Interviewer: A phenylalanine sits on one of the target's helices, among arginines and leucines, with acidic strands and a loop nearby. The protein is a DUF3006 domain-containing protein from a Clostridiaceae bacterium, possibly just one domain of it.

The target sequence is: MTGIIDRFEGGFAVVELPDGIQNFALSDCPLDLSEGQVVIIEGGSITGIDEAATAARAEKLRSRFAHLKRRSDG

The starting design, a 71-residue minibinder, is: GNNLEEFTEEEIRELFREMKMLYKLIVKANGGEPVLDFDLGKMSFETFKKIFYANPEKIIDLFLELMELQQ

The predicted pose of the binder on its target:
């Protein structure tokens, strides 16, 4: 399953899941994680970054905010 | 009557998360050298909100610039 990294606290990634917030220990994850990344969770651990979903979310936000900027240029 | 003065806290939080991720990727691509005058990666959400409300258009422009640089 996947979740979105909300922030980092005390050696943990705080991840937003469909069912709620869950913390994941960074010591168990060799990946270079950043807030806003979509991560793949297997067996209670972050096992990868979903680069396609991460990019899709960034593009969705870009489109939303570019729409607002286009109006202000008006 | 403009539409851009009404942003939900969730929308601002999502923007904040994306901008921090983009900033970190761009700094890494820039050899670890900062590309902004402030440390977006260490900024609290409350501080980001203050900056955003002070000038939403500037922050949106910065976000779109970061998106272009990341590409």
């Amino acid at each position: 399953m996947t979740g979105i990294i909300d922030r980092f606290e005390g050696g943990f990634a705080v991840v937003e899941l469909p069912d709620g917030i869950q913390n994941f220990a960074l010591s168990d994850c060799p990946l270079d994680l950043s807030e806003g990344q979509v991560v793949i969770i297997e067996g209670g651990s972050i096992t990868g970054i979903d680069e396609a979903a991460t990019a899709a979310r960034a593009e969705k936000l870009r489109s939303r905010f570019a729409h607002l900027k286009r109006r202000s240029d008006g | 009557g403009n539409n851009l003065e009404e942003f939900t806290e969730e929308e601002i939080r999502e923007l904040f998360r994306e901008m921090k991720m983009l900033y970190k990727l761009i700094v890494k691509a820039n050899g670890g050298e900062p590309v902004l005058d402030f440390d977006l990666g260490k900024m609290s959400f409350e501080t980001f909100k203050k900056i955003f409300y002070a000038n939403p258009e500037k922050i949106i422009d910065l976000f779109l610039e970061l998106m272009e640089l990341q590409q």

How do they meet?

Designer: The binder's helices 1 and 3 and its N-terminal loop surround that phenylalanine, target F65, and nearby L61. Helix 1 also runs past target D6, E16, D32 and E35. All the structures and outcomes here come from prediction, and none from a binding experiment. Each mutant is compared with the parent sequence, meaning the best design so far.

Interviewer: What does E11F do to the binder?

Designer: It is predicted to be harmful. E11, on helix 1, forms a salt bridge with target R64, which phenylalanine cannot do. That loss may be the cause, but the mutant has no reliable placement on the target to inspect.

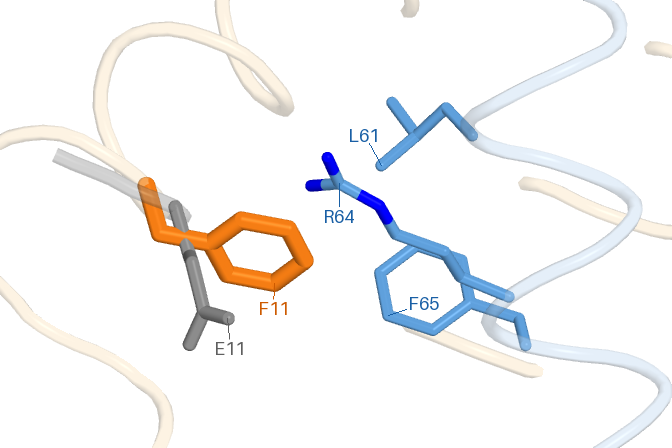
Binder E11F beside target L61, R64 and F65, with the old side chain gray, the new one orange and the target's residues blue. In every panel, a dashed line is a polar contact in that particular model; the text follows the consensus of the predictions, so the two can differ.

Interviewer: And N3L with F63M?

Designer: The mutant ranks lower, and its position is uncertain. Binder N3 has no stable contact, whereas F63 on helix 3 rests against target L61, R62 and F65. Flexible methionine may fill that space less well than a flat ring, though N3L could contribute too.

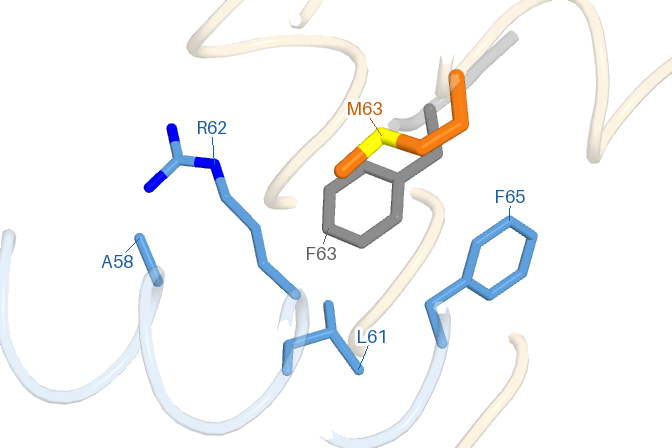
Binder F63M near target A58, L61, R62 and F65.

Interviewer: What about K28H, D61G and L64W together?

Designer: Predicted affinity decreases sharply. In the parent sequence, K28 pairs with target D32, D61 pairs with target K69, and L64 lies against target R62, A66 and K69. The mutations remove charges, put a helix-weakening glycine in helix 3 and add bulk. With no dependable model of the complex, I can't divide the blame.

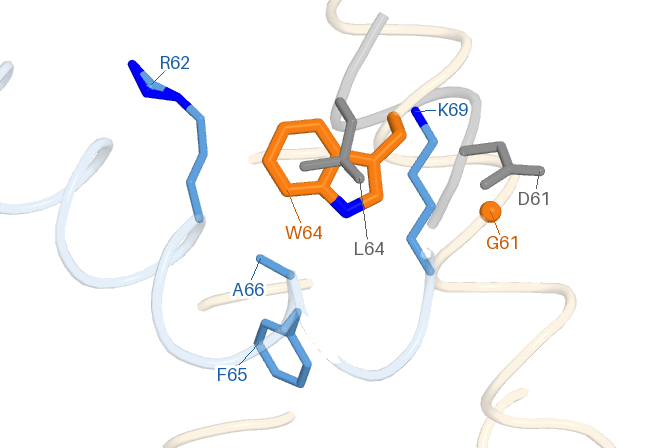
Binder L64W and D61G near target R62, F65, A66 and K69.

Interviewer: How does K20Y fare?

Designer: It is predicted to bind worse. K20, on helix 1, lies along target E35 and forms a salt bridge with it. Tyrosine lacks the positive charge, a plausible cause, although the mutant's own contacts are unresolved.

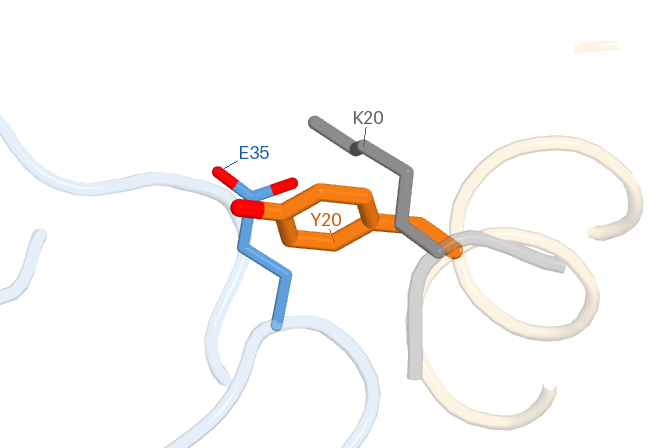
Binder K20Y beside target E35.

Interviewer: And E11D with E14T?

Designer: The pair is predicted to be harmful. Aspartate keeps the charge that binder E11 offers target R64, but has less reach. Threonine is shorter than E14, which touches target L61, and less suited to a helix. Either could matter, and no clear binding arrangement emerges.

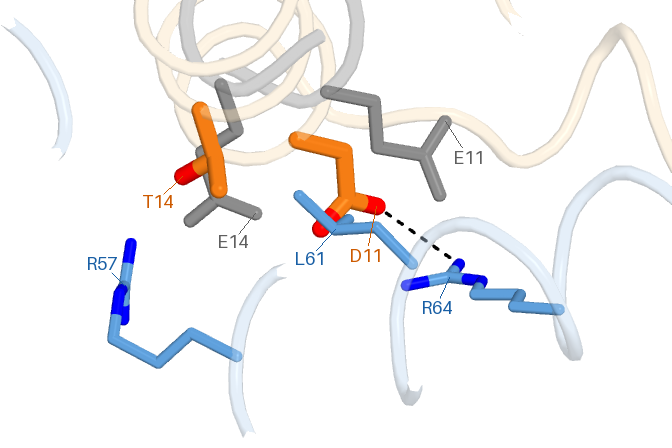
Binder E14T and E11D near target R57, L61 and R64.

Interviewer: What happens with M21R?

Designer: Predicted affinity increases greatly, and this becomes the parent sequence. On helix 1, M21 touches target Q37 and T54; arginine keeps T54 and lies against E35 and G36 instead of Q37. A long, positive side chain probably suits this acidic edge, though no salt bridge appears.

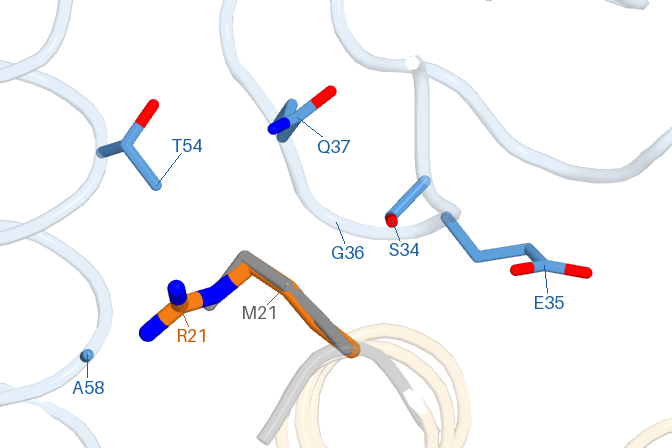
Binder M21R near target E35, G36, Q37 and T54.

Interviewer: What about adding E18Q and M67W?

Designer: The mutant ranks higher, so both are carried forward. Binder Q18 keeps the glutamate's contacts with target A58 and L61 and adds a hydrogen bond to the backbone of G36. Unlike glutamate, its amide can donate one. On helix 3, M67 touches target A58 and R62, while W67 rests on R62, offering arginine a broad ring. Binder L15 also gains contact with target L61. Neither mutation can take sole credit.

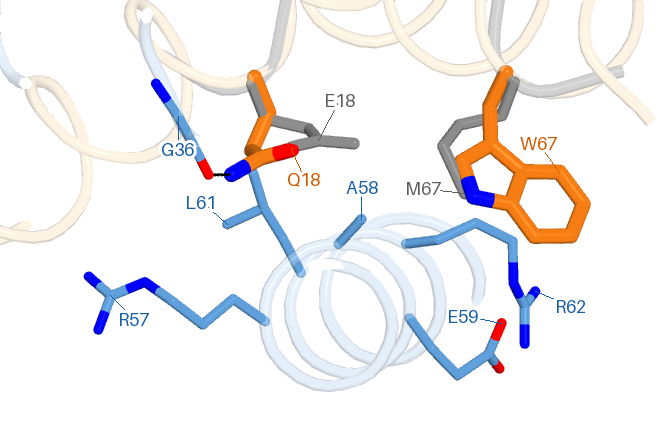
Binder E18Q and M67W near target G36, A58, L61 and R62.

Interviewer: How about E11Q, E14Y and W67Q?

Designer: That mutant is predicted to bind much worse. In the current parent sequence, E11 and E14 form salt bridges with target R64 and R57, and W67 lies on R62. Losing those charges and the ring may leave the arginines poorly matched, but the prediction offers no trustworthy arrangement to confirm it.

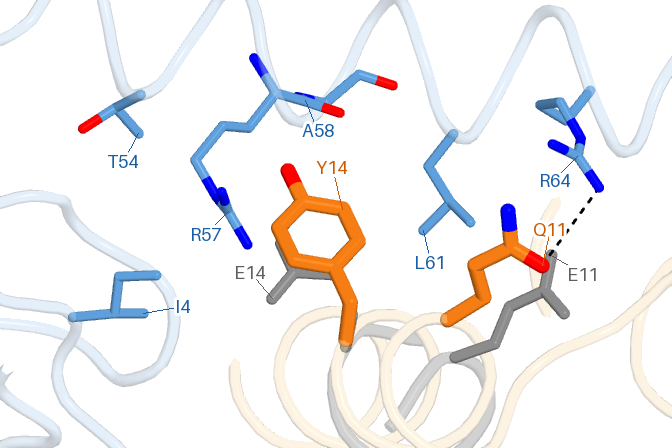
Binder E14Y and E11Q near target R57, L61 and R64.

Interviewer: And K20H?

Designer: It ranks lower. Histidine still touches target E35, but a hydrogen bond replaces the salt bridge. Histidine is mostly neutral, so this and K20Y both suggest that the binder needs a positive charge here.

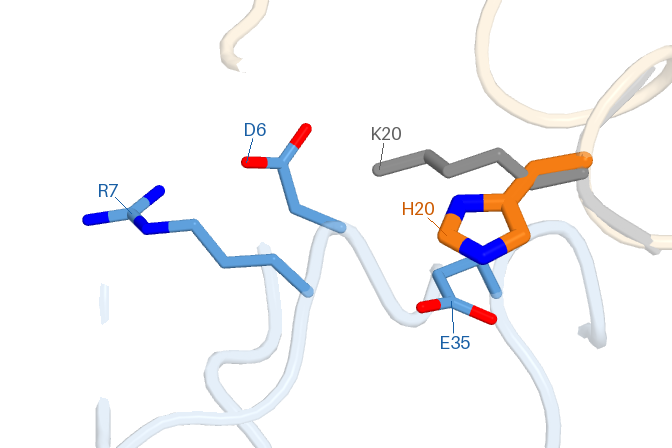
Binder K20H near target D6, R7 and E35.

Interviewer: What do E10R, Q18W and R21Y do?

Designer: Together they are predicted to be very harmful, and the binder's placement becomes doubtful. E10R reverses a charge near target E16. Large rings replace binder Q18, with its bond to target G36, and R21, which lies against G36 and T54. Crowding is possible, but I can't single out one mutation.

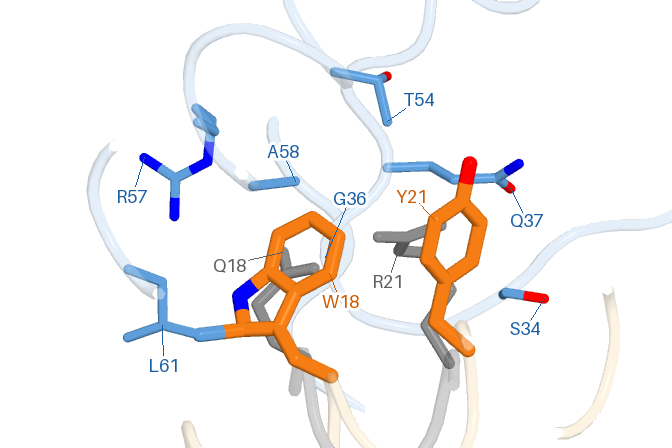
Binder Q18W and R21Y near target G36, T54, A58 and L61.

Interviewer: And E10S on its own?

Designer: It is predicted to be harmless, with about the same rank, so the parent sequence stays. Binder E10 sits near the like charge of target E16, and serine makes no lasting contact. Any repulsion there seems to cost little.

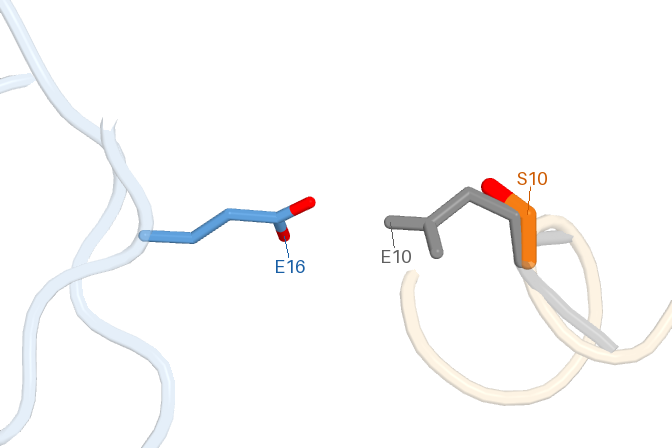
Binder E10S beside target E16.

Interviewer: What about Q18N with K24Q?

Designer: Predicted affinity decreases. The shorter N18 keeps target L61 but loses A58 and the bond to G36. Binder K24, which now touches target S34 and pairs with E35, becomes a glutamine that only grazes S34. Binder R21 shifts from G36 and T54 to S34. A new salt bridge between binder E5 and target R71 apparently fails to compensate.

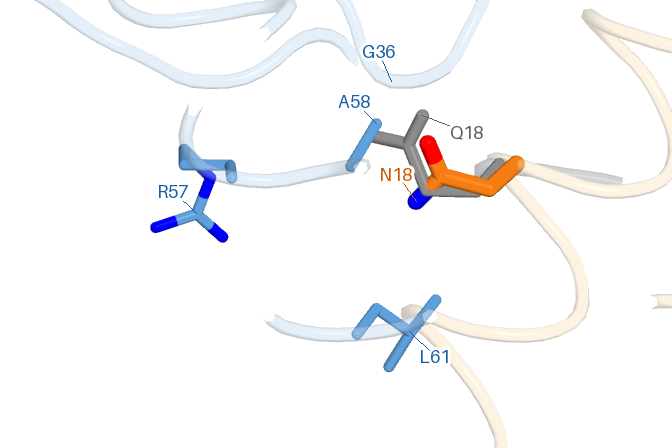
Binder Q18N near target G36, R57, A58 and L61.

Interviewer: And E5G, R21M and A29K?

Designer: This mutant ranks far lower. Binder positions 5 and 29 have no consistent contact before or after. Methionine at 21 keeps target T54 but trades G36 for S34, and binder K24 loses its salt bridge with E35. Given M21R's result, the reversion is the likeliest cause.

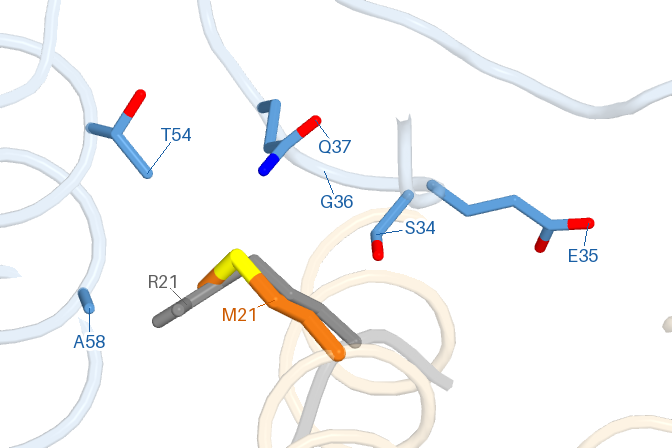
Binder R21M near target S34, E35, G36 and T54.

Interviewer: How do F7Y and L15R fare?

Designer: They are predicted to bind much worse. F7, in the binder's loop, covers target F65 and L68, whereas tyrosine only brushes L68. R15 keeps leucine's contacts with target L61 and F65 but brings positive charge near R64, whose salt bridge with binder E11 disappears. Both add polarity at a hydrophobic patch, which may explain the drop.

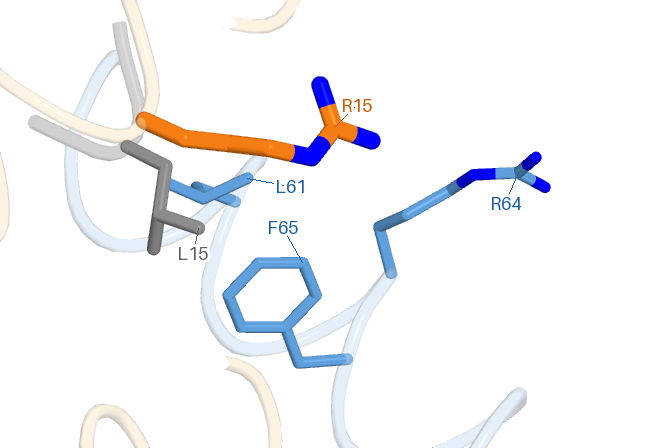
Binder L15R near target L61, R64 and F65.

Interviewer: What does K24Y do?

Designer: It is predicted to be harmful. Tyrosine still touches target S34 and hydrogen bonds to D32, but the salt bridge with E35 is gone. Charge seems more useful to this acidic loop than a neutral bond.

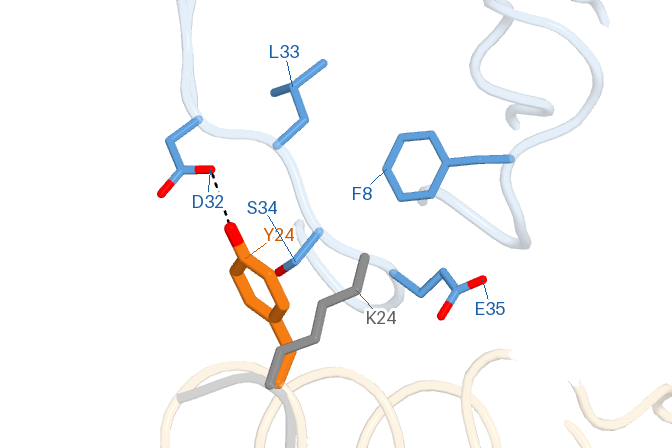
Binder K24Y near target D32, S34 and E35.

Interviewer: And W67R?

Designer: Predicted affinity decreases. Arginine stays against target R62 and gains a salt bridge with E59, but it also puts like charges together. That repulsion, or the loss of the ring, may outweigh the new pairing.

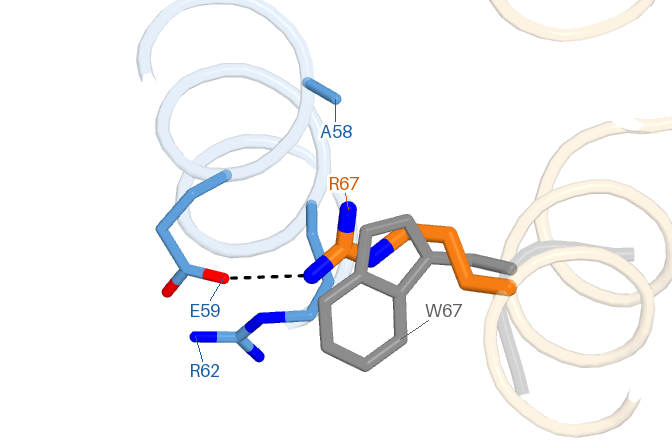
Binder W67R near target A58, E59 and R62.

Interviewer: What about Q18F with W67E?

Designer: The mutant ranks much lower. Binder E67 forms a salt bridge with target R62, and F18 touches G36, R57, A58 and L61. However, the hydrogen bond to G36 is lost, as is binder R21's contact there. Those losses and the missing tryptophan may count for more than the added contacts.

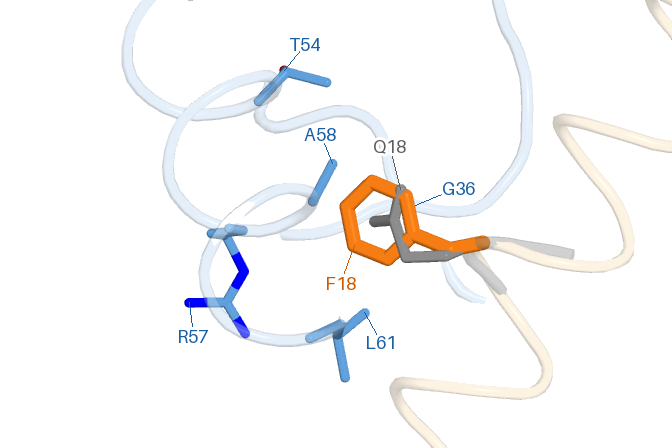
Binder Q18F near target G36, R57, A58 and L61.

Interviewer: And G1S, E6N and F7M?

Designer: They are predicted to be helpful, and all are kept. In the binder's loop, position 1 has no regular contact either way, N6 gives up glutamate's faint touch on target R64, and M7 keeps F65 but loses L68. These contacts don't explain the gain.

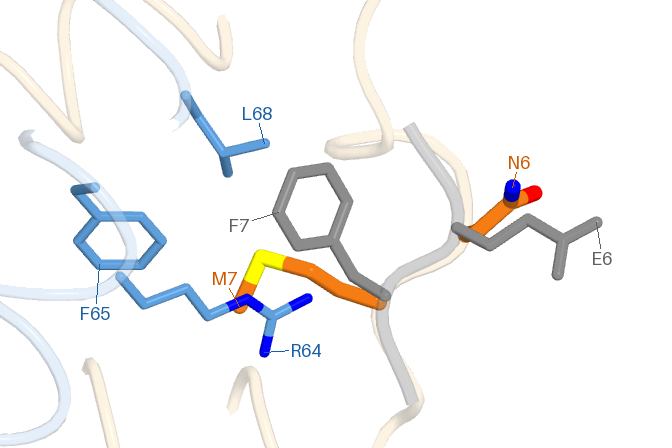
Binder F7M and E6N near target R64, F65 and L68.

Interviewer: Which design comes out best overall?

Designer: The one carrying G1S, E6N, F7M, E18Q, M21R and M67W. It ranks far higher than the start, and its interface is predicted with confidence.

Its sequence is: SNNLENMTEEEIRELFRQMKRLYKLIVKANGGEPVLDFDLGKMSFETFKKIFYANPEKIIDLFLELWELQQ

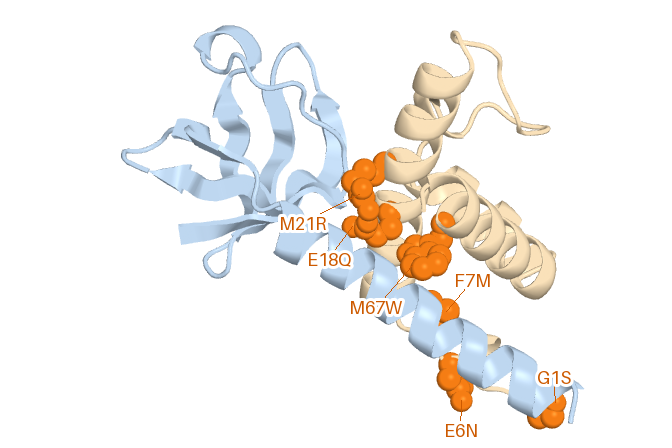
The final complex, with the target pale blue, the binder pale orange and the side chains that differ from the start as orange spheres.

Interviewer: So what does this target want from a binder?

Designer: The predictions favor hydrophobic cover for target F65, supplied by binder L4, M7, L15, I60, F63 and L64, with tryptophan at 67 against target A58 and R62. Around that, they favor complementary charges: binder E11 and E14 for target R64 and R57, and K20 and K24 for target E35. Binder R17, K28 and D61 also form salt bridges, though none is changed alone. Near target G36, they favor arginine at 21, the clearest single gain, and glutamine at 18, whose support comes from combined mutations.

They disfavor aromatic replacements at binder positions 11, 20 and 24, and arginine at 67. Less certainly, they disfavor polar groups at 7 and 15 and shorter or bulkier side chains at 18. Position 10 tolerates serine, and an extra salt bridge elsewhere does not by itself assure better predicted binding.